A phenylalanine, set on a β-strand among leucines and isoleucines, lay at the heart of the site. The target was a Wzt C-terminal domain-containing protein from a Candidatus Aminicenantes bacterium, and its partner was a 67-residue minibinder. All structures and effects on binding were computed by a model rather than measured.

Target sequence: MEQISTPMVNAMLVCDSVIDEAITNKKSLMGIFENINVTEFPYVHHSLCVYVKLTQIGGKHYFRLELIDLQNGTINAKIETPEALTIDESKDTLEFVYTLKNLRFKHAGDYEFRILVDQNLVYKKSFGVQKQPRGK

Starting binder: DRELRVKISDDITVTLRKDEDGKLYYFIFPNGKNFTPYLYQLESEEEFEREMELLEKLKKIVEELKQ

That phenylalanine, target F96, was contacted by binder F29, F35 and P37. The binder's fourth strand and the loop before it formed backbone hydrogen bonds with target V97, T99 and K101, while its other strands faced the target's N76 to E83 stretch. Each trial altered the working design, meaning the best one so far.

Trial 1 made Y40→F in the fourth strand, and predicted affinity fell. Both rings rested against target K101 and N102, but only tyrosine could hydrogen-bond to N102. Since the mutation removed just the hydroxyl, that bond was the likely difference.

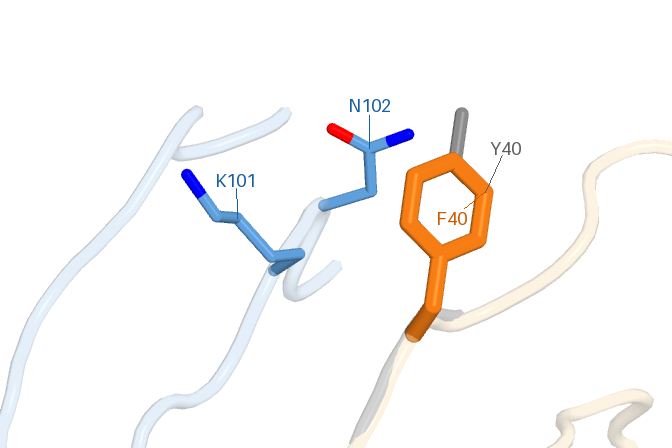
Y40→F beside target K101 and N102, with the old side chain gray, the new one orange and target residues blue. In every panel, a dashed line is a polar contact in that particular model; a bond that most other predictions lack is treated as absent in the text.

In trial 2, the loop mutation F35→I lowered predicted affinity. Phenylalanine had reached across target L85, I87, L94 and F96, whereas isoleucine met only F96. The backbone bond to target V97 survived, suggesting that the cost came from covering less nonpolar surface.

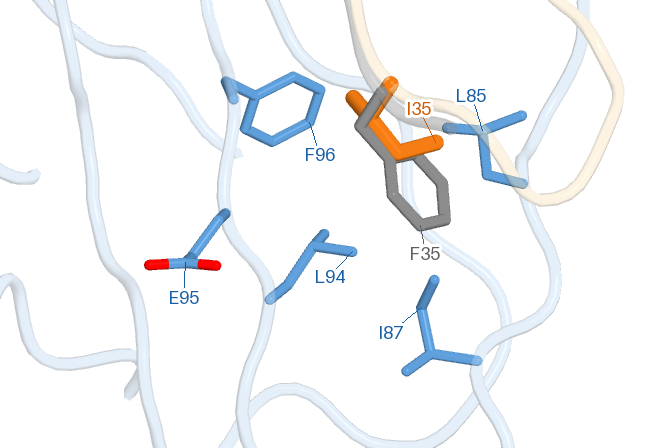
F35→I near target L85, I87, L94 and F96.

Trial 3 combined F27→L in the third strand with L39→Q and Q41→L in the fourth, and predicted affinity dropped. Binder L27 lost contact with target E80, Q39 placed a polar amide against target I79 and L100, and L41 gave up a hydrogen bond to the target's R104 backbone, though its own backbone gained one to N102. Any of the three could have been responsible.

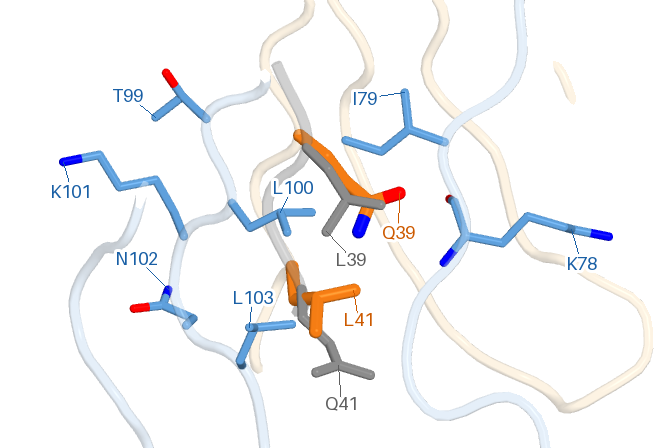
L39→Q and Q41→L with target I79, L100, K101 and N102.

With F27→Y and P30→I, both in the third strand, trial 4 sent predicted affinity sharply down. The binder sat differently: Y27 met target P82 instead of I79 and E80, and position 30 grazed target D20 rather than L85. With the pose altered, neither mutation could be singled out.

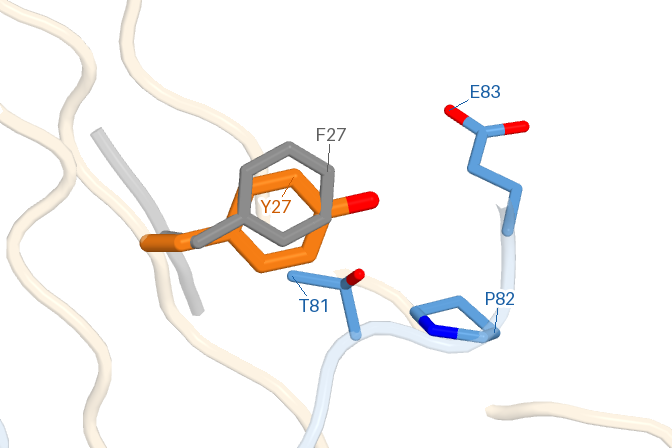
F27→Y near target T81, P82 and E83, with the old binder laid onto the new pose.

Trial 5 paired N31→L with L39→F, and predicted affinity rose. In the loop, binder L31 added target P82 and E83 to the existing L85 contact. Binder F39 kept its backbone bonds and extended beyond target I79 and L100 to A77 and L103. Broader nonpolar contact probably helped, though the two shares could not be separated. Both mutations entered the working design.

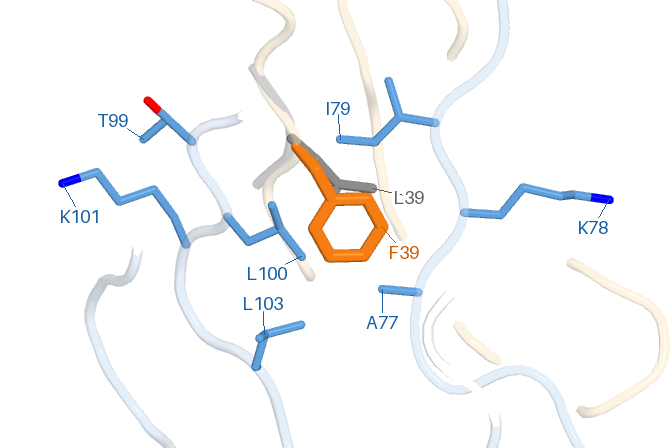
L39→F among target A77, I79, L100 and L103.

After R17→Q and Y25→Q, in the second and third strands, predicted affinity fell in trial 6. Binder R17 had formed a salt bridge with target E80 while lying near the like charge of K78. Glutamine removed both interactions, and the lost attraction may have outweighed the relief. Binder position 25 only brushed target K78 before and after.

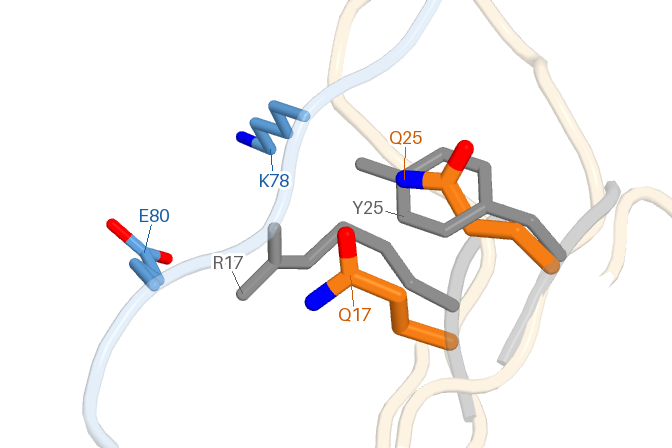
R17→Q and Y25→Q opposite target K78 and E80.

Trial 7 changed one loop residue, T36→R, and raised predicted affinity. Threonine had scarcely reached target V97. Arginine lay against that valine and formed a salt bridge with target D20, so its long, positively tipped chain appeared to suit both neighbours. The working design took on R36.

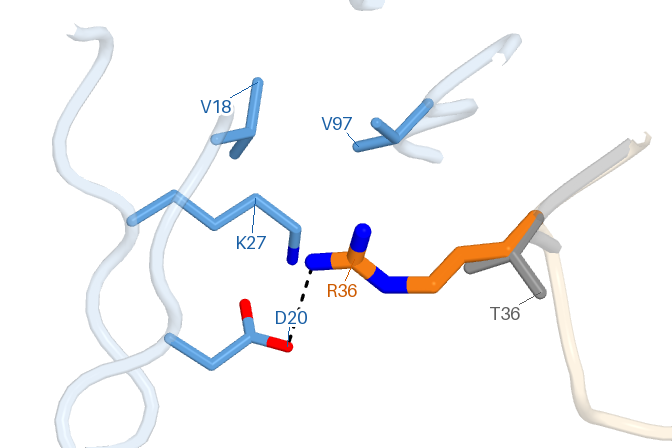
T36→R with target V18, D20, K27 and V97.

Trial 8 introduced F29→Y, L31→Y and F35→Y, and predicted affinity declined. Binder Y29, in the third strand, exchanged target F63 and Y98 for P82 and L85, while the other two tyrosines preserved the old contacts. These changes did not clearly explain the fall. Hydroxyls may have been costly here, since burying one without a partner sacrifices its bonds to water.

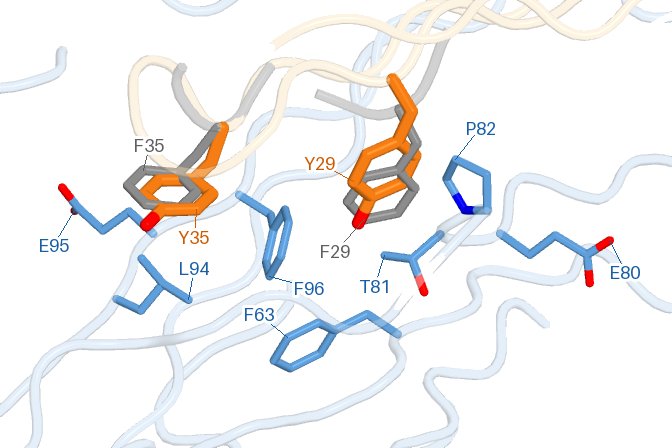
F29→Y and F35→Y near target F63, P82, L94 and F96.

K7→F, F35→V and R36→M came together in trial 9, and predicted affinity fell steeply. The variant could not be placed reliably, so its contacts were unknown. The mutations removed the binder's salt-bridge partners for target E83 and D20 and shrank the group facing target F96, plausibly too much to lose at once.

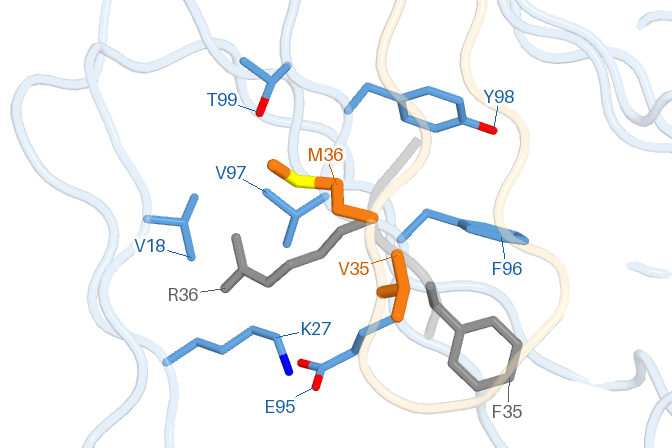
R36→M and F35→V near target V18, F96 and V97, with the variant laid onto the earlier design's pose.

Trial 10 made L31→R, Y38→Q and Q41→E, which lowered predicted affinity. Binder R31 gained a salt bridge with target E83, and E41 retained glutamine's hydrogen bonds. In the fourth strand, however, Q38 lost the close contact that tyrosine had made with target T99 and K101. That loss was one possible cause, and the new salt bridge did not rescue the combination.

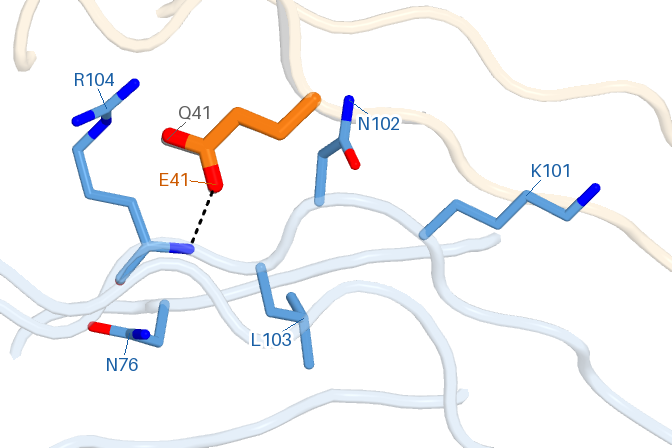
Q41→E beside target K101, N102 and R104.

The loop mutations D21→Y and P37→G brought predicted affinity down in trial 11. Binder Y21 settled against target T74, which aspartate had only skimmed. Binder G37 gained a backbone bond to target V97 but lost proline's contacts with F96 and Y98. Glycine also loosens a backbone, which may have made the loop costlier to order.

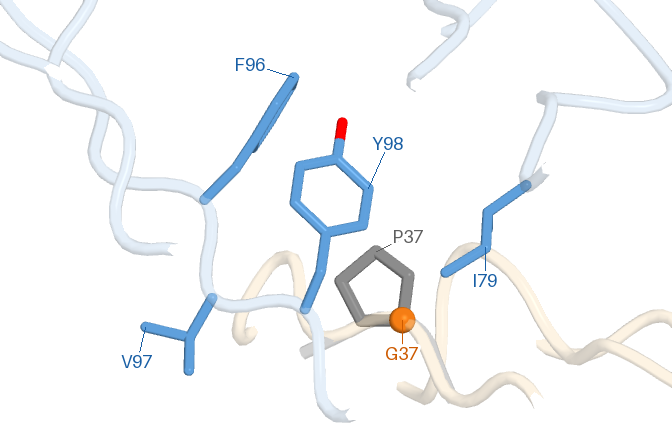
P37→G near target F96, V97 and Y98.

In trial 12, R17→Y, F29→Q and E43→S produced a large fall in predicted affinity. No dependable arrangement of the complex emerged. Binder F29 had touched a broad surface including target F63, I79, F96 and Y98, and R17 had paired with target E80, whereas E43 had been peripheral. The first two therefore seemed the likelier causes.

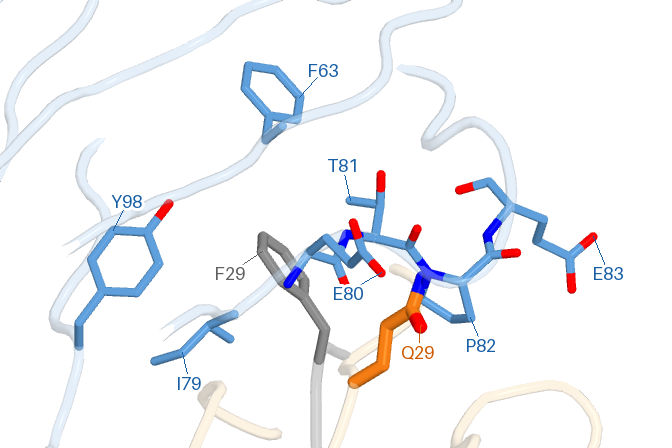
F29→Q near target F63, I79 and Y98, with the variant laid onto the earlier design's pose.

Trial 13 joined D21→Y, K23→N and F35→I, and predicted affinity rose. Binder Y21 lay against target T74 and I75. In the third strand, N23 hydrogen-bonded to the target's I75 backbone and removed a positive charge from near target K106. Binder I35 held target L94 and F96 but not L85 or I87. Elsewhere, binder R5 gained a salt bridge with target E80, and R17 bonded to the target's K78 backbone. Because F35→I alone had been unfavourable earlier, the other mutations may have compensated for it. All three joined the working design.

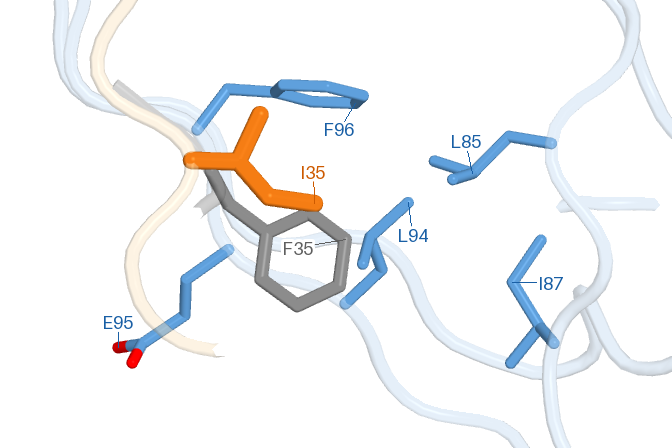
F35→I with target L85, I87, L94 and F96.

When trial 14 applied R36→T and P37→F, predicted affinity fell. Threonine surrendered the salt bridge with target D20 and a bond to the V18 backbone, undoing the mutation from trial 7. Binder F37 reached target I79, E80 and T81, but binder F29 lost target I79, E80 and F96, as though the two rings competed for one surface.

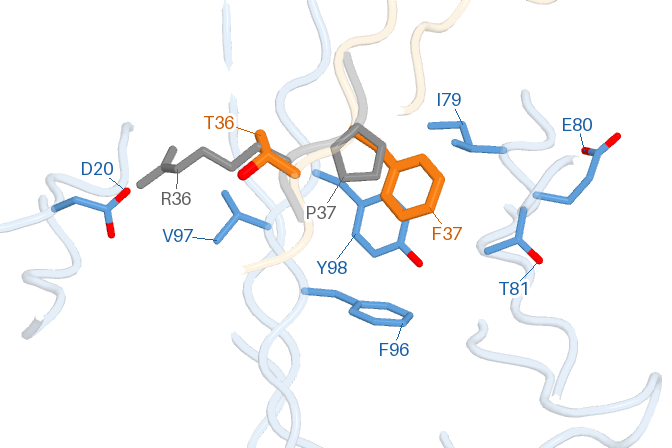
P37→F and R36→T with target D20, I79, E80 and Y98.

Trial 15 rewrote the same loop with K33→D, N34→T and P37→G, and predicted affinity decreased. Binder positions 33 and 34 made at most glancing contacts in either version. The pose shifted, with position 37 bonding to the backbone of target E95 and V97 instead of T99. Proline may have helped hold the chains in register, although glycine had kept the T99 bond in trial 11.

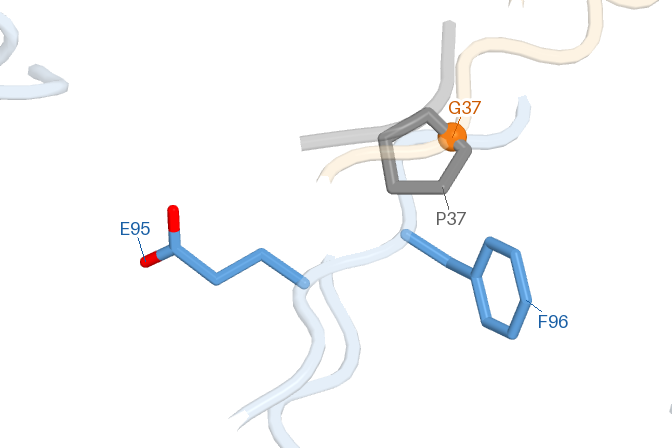
P37→G near target E95 and F96, with the old binder laid onto the new pose.

I35→L, in trial 16, left predicted affinity essentially unchanged. Leucine kept target L94 and F96 and added L85, but the extra contact brought no evident benefit. The working design retained isoleucine.

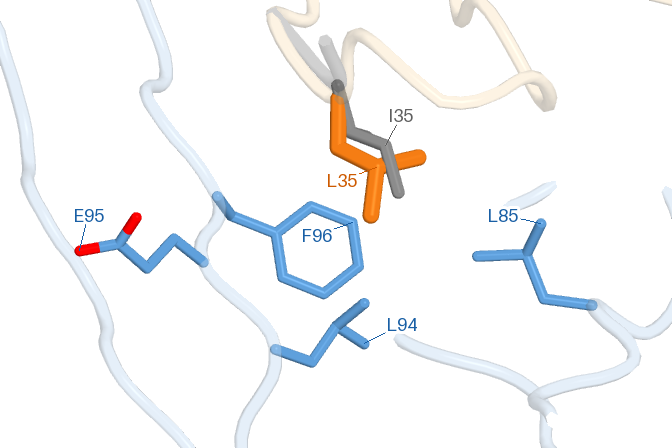
I35→L beside target L85, L94 and F96.

Trial 17 made I35→V, R36→H and Q41→R, and predicted affinity went down. The smaller valine no longer reached target L94, and histidine offered target D20 a hydrogen bond in place of a salt bridge. Binder R41 lost the bond to the target's R104 backbone, while its own backbone gained one to N102. Each loss could have contributed.

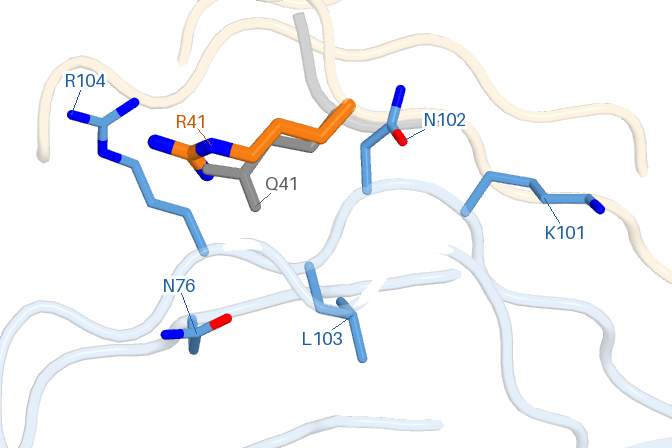
Q41→R beside target K101, N102 and R104.

The best design overall was that of trial 13, carrying D21→Y, K23→N, N31→L, F35→I, T36→R and L39→F. Its predicted affinity stood far above that of the start, and its interface was modelled with confidence.

Final binder: DRELRVKISDDITVTLRKDEYGNLYYFIFPLGKNIRPYFYQLESEEEFEREMELLEKLKKIVEELKQ

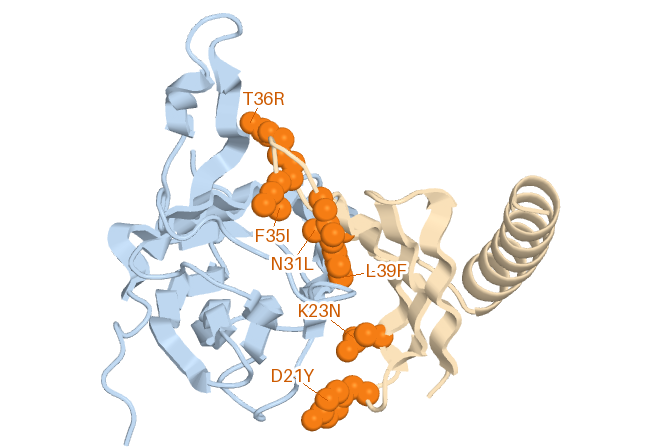
The whole final complex, with the target pale blue, the binder pale orange and side chains that differ from the start as orange spheres.

The predictions favoured a binder whose positions 35, 37, 39 and 41 paired through the backbone with target V97, T99 and K101, surrounded by nonpolar side chains. These included binder F27, F29 and F39 around target I79, L31 near target L85, and P37 against target Y98. Binder position 35 called for a sizeable hydrophobic group facing target L94 and F96: phenylalanine beat isoleucine in the one direct comparison, and leucine later matched isoleucine.

Among polar contacts, the clearest support was for binder R36 reaching target D20 and binder Y40 bonding to target N102, each isolated by a single mutation. Evidence from combinations also favoured binder R17 near target E80, Y21 and N23 near target I75, and Y38 and Q41 along the paired strand. The predictions generally disfavoured variants that put polar groups on the nonpolar patch, glycine or a bulky ring at binder position 37, or valine at 35, or that abandoned the salt bridges, although those mutations were only tried alongside others.